The surface this binder covers, on a DUF2620 domain-containing protein from the Terrabacteria group, is largely helical. Methionines and other nonpolar side chains lie beside a glycine-rich loop, with a tyrosine and a few charged residues nearby. The binder is a helical miniprotein of 82 residues.

Target sequence: MIRIVVGGQLAKDEIVAAVQKCGGDQVQVTKKGDMQAAMDIKSGAADFYLGSCQTGGGGSLAMAIALCGYNDCLTVASSGHVMSDAEIADAVRSGKRCFGFVVESVDSVVPVLVRAMLEKNGTEG

Starting binder: QTIYSSFSPSQRKIFKKAYKNIKEYIKENGFYEELLKGLLKFARELKDDEELLEFLKKLGYADEEFEEFSDEEMDKFVKSLQ

A model of the two together, with the target as the first chain:
């Protein structure tokens, strides 16, 4: 079971729906405010953080960066640029736990993120 | 009046850590104005939320010194965001 917390201010229900669609019974997804979501990552109450914002510039990710550190966090899609599926999957495999993206990219990046998270969880047991 | 000038020594250390984390993120990922808005929100939460402060202290966030960031620089920075 992978525990995913959704922060940020935008498209939270859409992110939840995309996570549920991709992960089914293998994921637990919860909506929280940015600060509480970041605290859940830091305390180990959640495994991964997802958040969207208007430009992908890290507004949804700022609390996670502040609390968890820059090495745990990555913007995977911004206005005009989306990382490749391989780059997104590599970020999950390398240990990043907090992902931010522009609100338009929910349907393109969330499935890639969740599949990589499930693959990592199955490999590690 | 800046939020930073009202901080205790522990709150100053914690804010400097958050500031460093955001600066390092910008180096790796580029600058976004929303990150500055996030730092201001963090400062406000740190001032107003005693549970958050105690949580971060227990995690050791007030244990590190950041000599590269003076209190004057941090005060000016937070003023620029308010």
């Amino acid at each position: 079971m992978i525990r995913i917390v959704v922060g940020g201010q935008l498209a939270k229900d859409e992110i939840v729906a995309a996570v549920q669609k991709c992960g089914g019974d293998q994921v637990q997804v919860t909506k929280k405010g940015d600060m509480q979501a970041a605290m859940d990552i830091k305390s180990g109450a959640a495994d991964f953080y997802l958040g969207s914002c208007q430009t992908g510039g890290g507004g949804s990710l700022a609390m996670a960066i502040a609390l968890c550190g820059y090495n745990d966090c990555l913007t995977v899609a911004s206005s005009g640029h989306v990382m490749s599926d391989a780059e997104i999957a590599d970020a999950v495999r390398s240990g990043k736990r907090c992902f931010g993206f522009v609100v338009e990219s929910v349907d393109s990046v969330v499935p890639v993120l969740v599949r990589a998270m499930l693959e990592k969880n199955g490999t590690e047991g | 009046q800046t939020i930073y000038s009202s901080f205790s020594p522990s709150q100053r250390k914690i804010f400097k850590k958050a500031y460093k984390n955001i600066k390092e993120y910008i180096k790796e990922n580029g600058f976004y104005e929303e990150l500055l808005k996030g730092l201001l929100k963090f400062a406000r939460e740190l001032k107003d939320d005693e549970e958050l402060l105690e949580f971060l202290k227990k995690l050791g966030y007030a244990d590190e010194e950041f000599e590269e960031f003076s209190d004057e620089e941090m005060d000016k920075f937070v003023k620029s965001l308010q």

Every structure here is computed rather than measured, as is every verdict on whether binding rises, falls or holds. Each round makes substitutions in the binder and compares the result with the reference, the best design so far.

## Round 1

Should A18H, F55R and Y61F be avoided?

Prediction: As a set, yes; binding drops. In the binder's third helix, F55 rests on the target's M39 and S43, while arginine keeps only M39. Y61F removes a loop hydroxyl and its hydrogen bond to the backbone of target L67, a plausible cost. H18, in the first helix, still meets target A66. The starting design remains the reference.

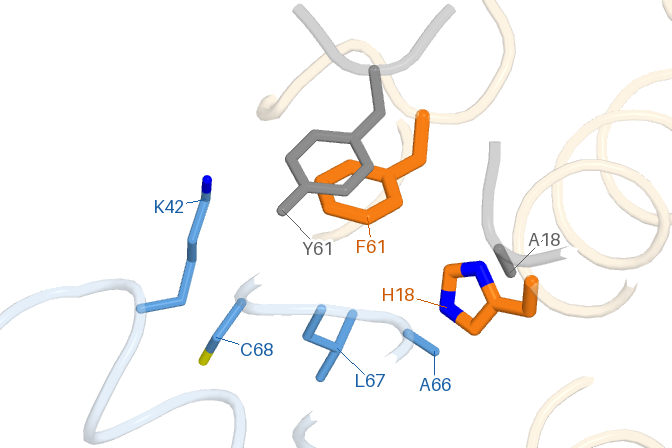
Y61F and A18H near target K42, A66 and L67, with old side chains gray, new ones orange and target residues blue. Only one of the repeated predictions is pictured each time, with dashes for its possible hydrogen bonds; some don't hold up in repeat predictions, and the text doesn't count them.

## Round 2

What is the expected effect of E28L, F42R and E45L?

Prediction: They are expected to diminish binding. F42, in the binder's second helix, lies across the target's M35, M63, A66 and L67. Arginine gains a salt bridge to target D34 but leaves A66 and L67, probably a poor trade on so greasy a patch. The new leucines keep the glutamates' partners, target Y70 and M35.

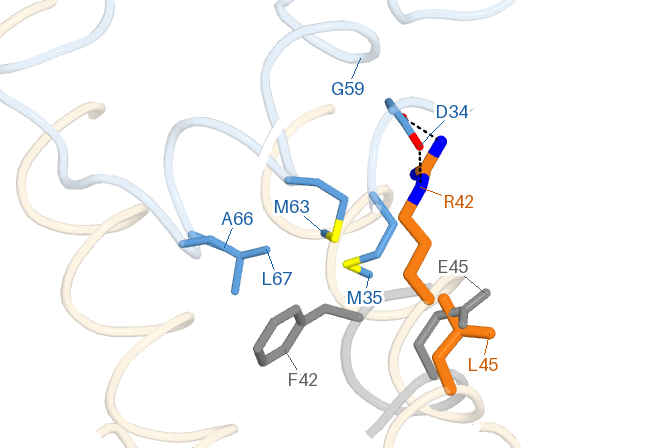
F42R and E45L with target D34, M35, M63, A66 and L67.

## Round 3

Are A18I and F55L bad news for the binder?

Prediction: Yes, bad news for binding. The model cannot place this variant with confidence, so there are no new contacts to read. Isoleucine adds bulk where alanine meets target A66, and leucine replaces the ring against target M39 and S43. Either could be responsible.

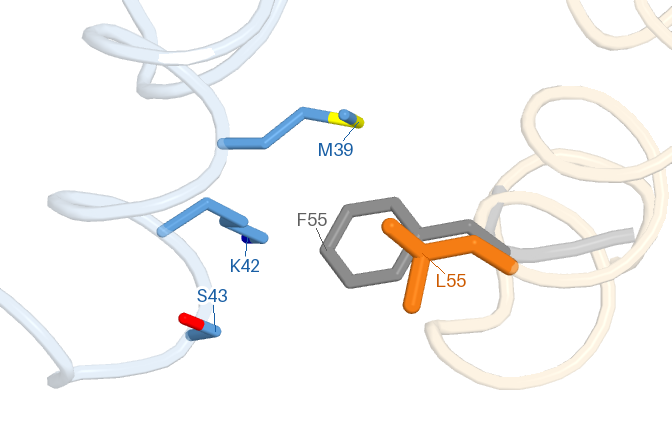
F55L near target M39, K42 and S43.

## Round 4

Suppose someone swapped in A18V, N21G and L35F. Would that be an upgrade?

Prediction: No, a downgrade, and the binding pose is uncertain. In the reference, binder N21 hydrogen-bonds to the backbone of target I65 and A66, which a glycine has no side chain to do. Valine and phenylalanine may also crowd the places where A18 meets target A66 and L35 meets target G58 and A62.

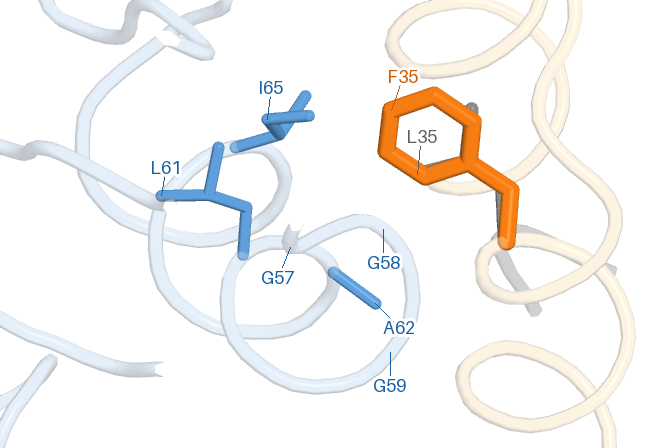
L35F near target G58, A62 and I65.

## Round 5

Should K41G and L59Q be avoided?

Prediction: Not necessarily; they are about neutral. Glycine gives up most of the second-helix lysine's contact with target M63, while glutamine, in the third helix, lies against target K42 as leucine did. Neither original side chain seems essential, but the reference stays unchanged.

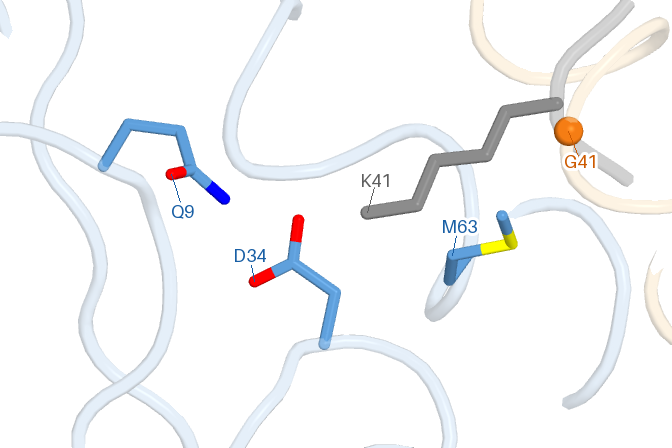
K41G near target D34 and M63.

## Round 6

What should we expect from Y32L and D49S?

Prediction: Enhanced binding. Binder Y32, in the second helix, rested on target G57, yet neither L32 nor the loop serine makes steady contact. Instead, binder F31 settles on G57, and binder N21 and I22 gain packing on target A66. The benefit may be indirect, through a small reseating of the binder. Both substitutions enter the reference.

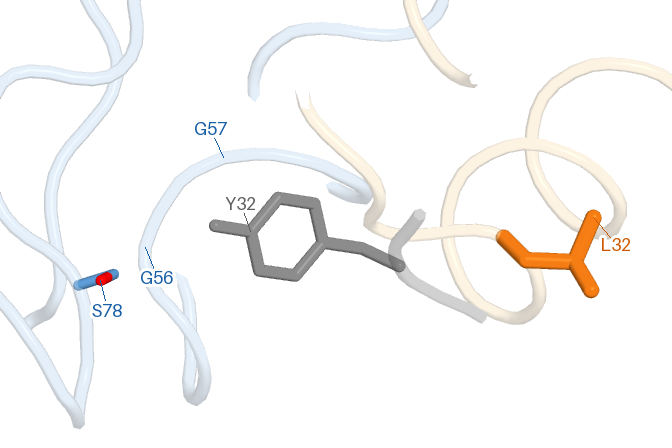
Y32L beside target G56, G57 and S78.

## Round 7

Would A18F and F42L be bad news?

Prediction: Yes, binding weakens. L42 keeps the target's M63 and A66 but loses M35 and L67. The new ring at 18 reaches L67 as well as A66, while binder I22 slips off A66. Moving the aromatic bulk from one helix to the other apparently fits this patch less well.

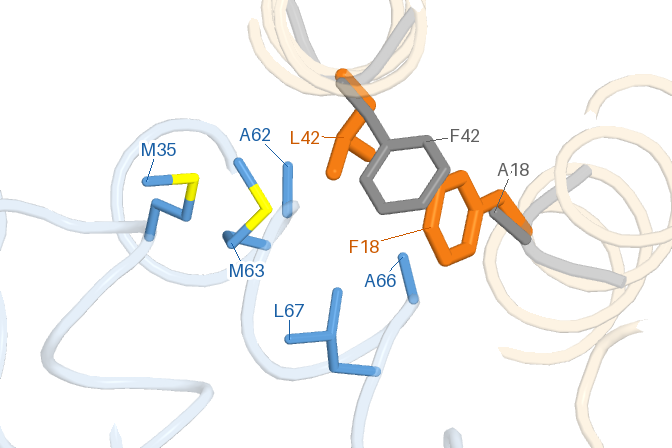
F42L and A18F around target M35, M63, A66 and L67.

## Round 8

Would swapping in E28K, L56F and L59V be an upgrade?

Prediction: No, a downgrade. Binder E28, in the first helix, only grazed target Y70, and the lysine ends up near target K96, where like charges may repel. In the third helix, F56 and V59 keep their partners, target L67 and K42. Binder I22, F31 and L35 lose some packing, so the trouble could also be a shifted fit.

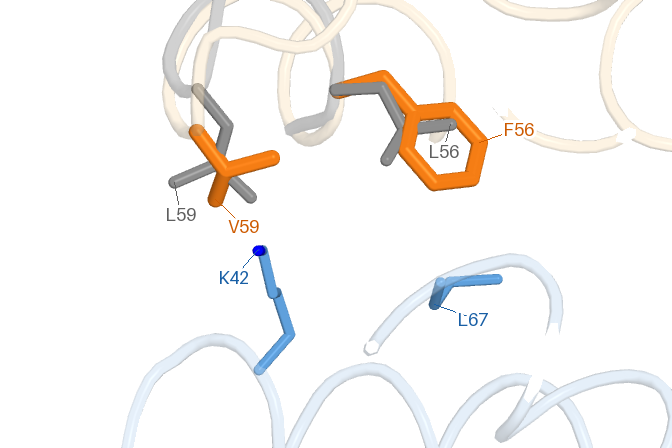
L56F and L59V facing target L67 and K42.

## Round 9

Is it best to avoid L36M and K41E?

Prediction: Yes, together they lower binding. In this reference, binder K41 forms a salt bridge with target D34 and leans on M63. Glutamate loses the bridge and most of that packing. Since glycine was tolerated in round 5, an acid near D34 may matter more than the missing lysine. Position 36, also in the second helix, has no steady target contact either way.

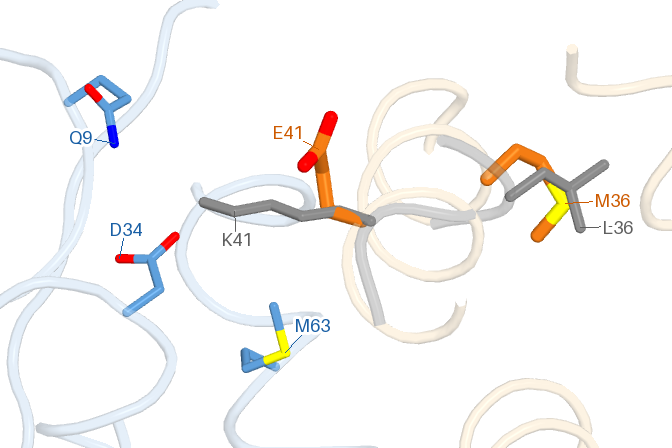
K41E and L36M, with target D34 and M63.

## Round 10

In short, what do E28Q, F31Y and L59Q do?

Prediction: They are expected to reduce binding. Binder F31, in a loop, lies on the target's G57, G58 and T75, but tyrosine finds no lasting contact. Its hydroxyl may not fit there. Q28 packs against target Y70, and Q59, tolerated earlier, stays on target K42, leaving the ring as the likeliest suspect.

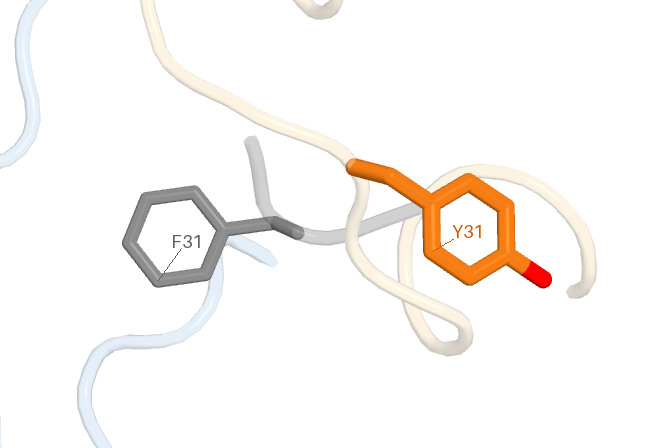
F31Y, with the old binder laid onto the new pose and no target residue close enough to draw.

## Round 11

Do E28K, N29Q and F77L spell bad news?

Prediction: No, good news for binding. K28 and Q29 both pack on target Y70, which E28 only brushed and N29 did not steadily reach. Longer side chains can lay their methylene groups against an aromatic ring, which may explain the gain. E28K also appeared in round 8, so its effect may depend on its companions. L77, in the fourth helix, makes no steady target contact. All three join the reference.

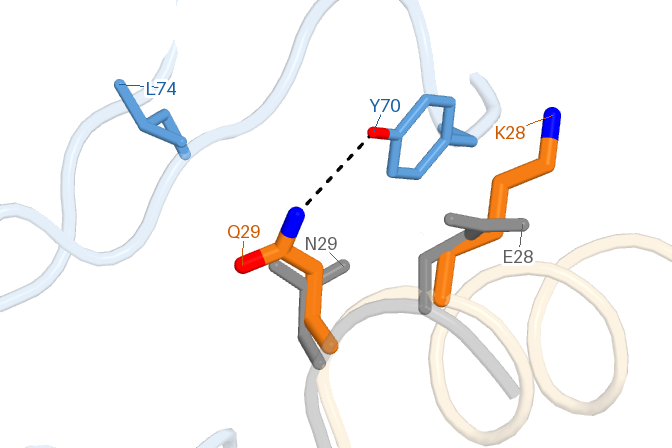
E28K and N29Q beside target Y70 and L74.

## Round 12

Suppose we try F31S, E51W and L59W. Is that an upgrade?

Prediction: No, a large downgrade. S31 makes a backbone hydrogen bond with target G57 but abandons G58 and T75. Glycines leave the target's backbone open to a flat ring, and serine probably covers too little of it. In the third helix, W51 meets target M39 as glutamate did, while W59 moves from target K42 to S43. Binder Y61 also loses a hydrogen bond to K42.

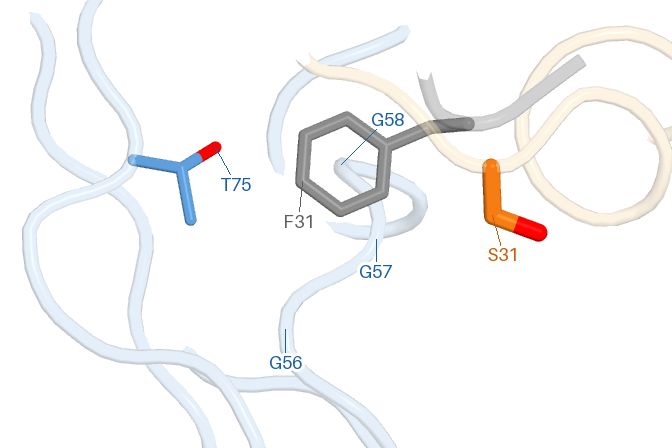
F31S against target G56, G57, G58 and T75.

## Round 13

Should we steer clear of Q29R, L35R and L59Q?

Prediction: Yes, binding drops sharply. Binder L35 fits against the target's G58, A62 and I65. Arginine leaves A62 and I65 and hydrogen-bonds to target T75 and the G57 backbone, which seems not to repay putting a charge in a nonpolar seat. R29 hydrogen-bonds to target Y70 but approaches the like charge of K96. Q59 stays on target K42.

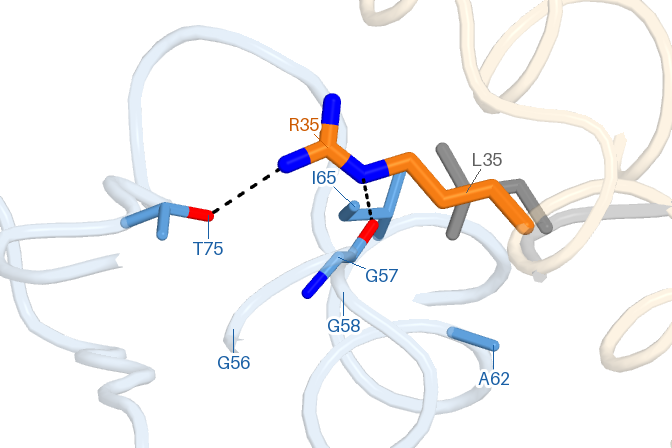
L35R among target G57, G58, A62, I65 and T75.

## Round 14

What effect is expected from I22G, Y25Q and E45I?

Prediction: Greatly diminished binding. In the first helix, Y25 packs on the target's I65, Y70 and C73 and hydrogen-bonds to T75; glutamine keeps only I65. Glycine at 22 gives up target A62, scarcely reaches I65 and may loosen the helix. I45 still meets target M35, so the stripped first helix is the probable cause.

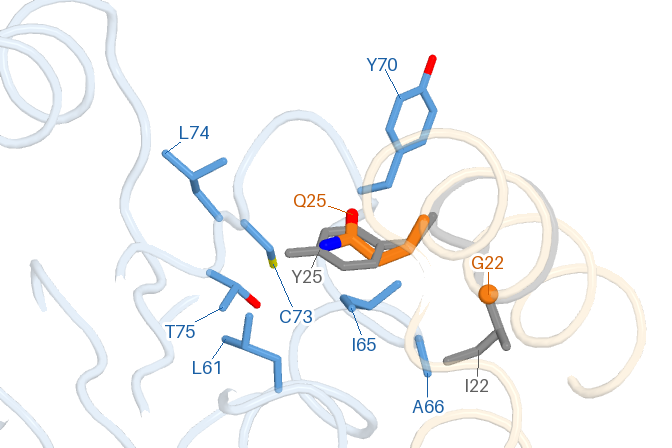
Y25Q and I22G facing target I65, Y70, C73 and T75.

## Round 15

Are L59K, F66I and K76E bad news for binding?

Prediction: No, they are good news. K59 packs on target K42 as leucine did, despite the shared charge. Neither position 66, in a loop, nor 76, in the fourth helix, steadily touches the target. Binder I22 and Y61 regain packing on target A66 and L67, while binder F31 loses G57. The contacts offer no clear explanation. All three substitutions pass into the reference.

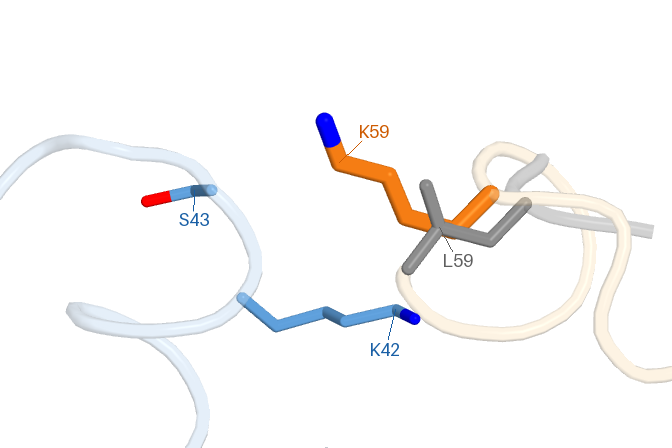
L59K next to target K42 and S43.

## Round 16

If someone swapped in E24Q, E34W and G38D, would binding get an upgrade?

Prediction: No, a downgrade. Binder E34 hydrogen-bonds to target T55, which tryptophan hardly touches. Further along the second helix, D38 presses a charge against target A62, where glycine left room. Both may hurt, and binder F31 also loses target G56 and G58. Q24, in the first helix, keeps its predecessor's contact with target Y70.

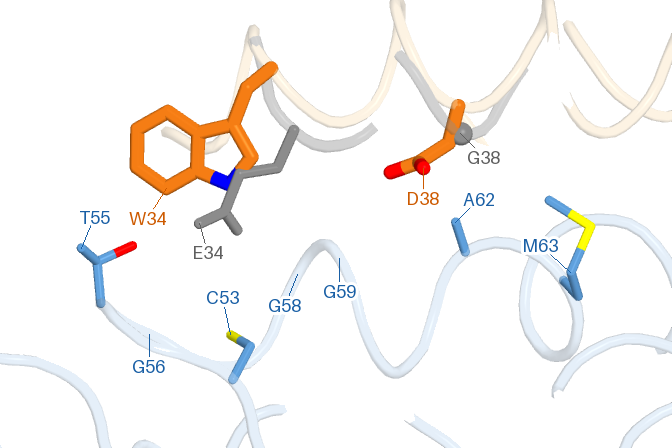
E34W and G38D near target T55, A62 and M63.

## Round 17

Should E45F, L52R and F55L be avoided?

Prediction: Yes, binding falls steeply. In the third helix, L52 spans the target's M35 and M39; arginine hydrogen-bonds to target Q36 but leaves M35. L55 keeps M39 and loses the ring's reach to target K42 and S43. F45 stays on M35, as glutamate did. Thinner nonpolar cover over this target helix is the likely cost.

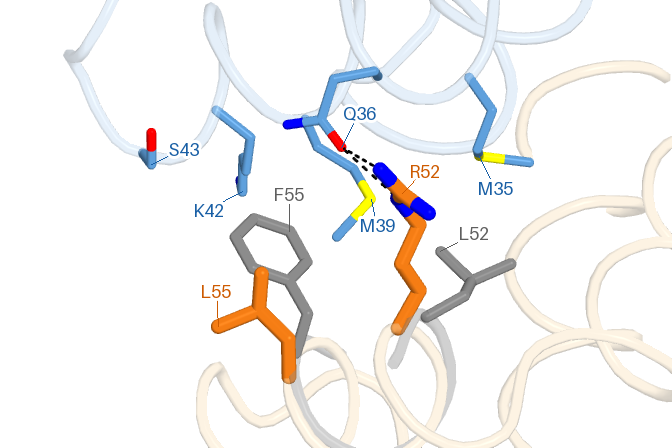
F55L and L52R along target M35, Q36, M39, K42 and S43.

## What the target wants

The best design comes from round 15 and carries E28K, N29Q, Y32L, D49S, L59K, F66I, K76E and F77L. It is predicted to bind far better than the start, with a confidently modelled interface.

Final binder: QTIYSSFSPSQRKIFKKAYKNIKEYIKKQGFLEELLKGLLKFARELKDSEELLEFLKKKGYADEEIEEFSDEEMDELVKSLQ

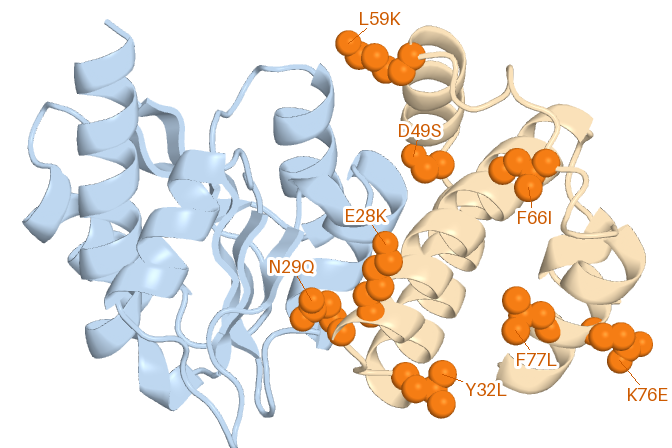
The final complex, with the target pale blue, the binder pale orange and side chains that differ from the start as orange spheres.

Substitutions always came in groups, so lessons about single positions are inferences. The predictions favor a nonpolar core: binder I22 and L35 against target I65, F42 across target M35, M63, A66 and L67, L56 on target L67, and L52 and F55 over target M39. They favor phenylalanine at binder position 31 on the glycine-rich loop, and small residues at 18 and 38, facing target A66 and A62.

Around that core, they favor keeping the binder's hydrogen-bonding side chains: N21 to the backbone of target I65 and A66, Y25 to target T75, E34 to target T55, and Y61 to the backbone of target L67. Long polar side chains at binder positions 28 and 29 appear to suit target Y70, and position 59 can take lysine or glutamine.

The predictions disfavor shrinking the interface's aromatic residues, enlarging binder A18, and placing an acid near target D34. Designs with arginine in the nonpolar positions 35, 42, 52 or 55 were all predicted to bind less well, even when the arginine found a new hydrogen bond or salt bridge.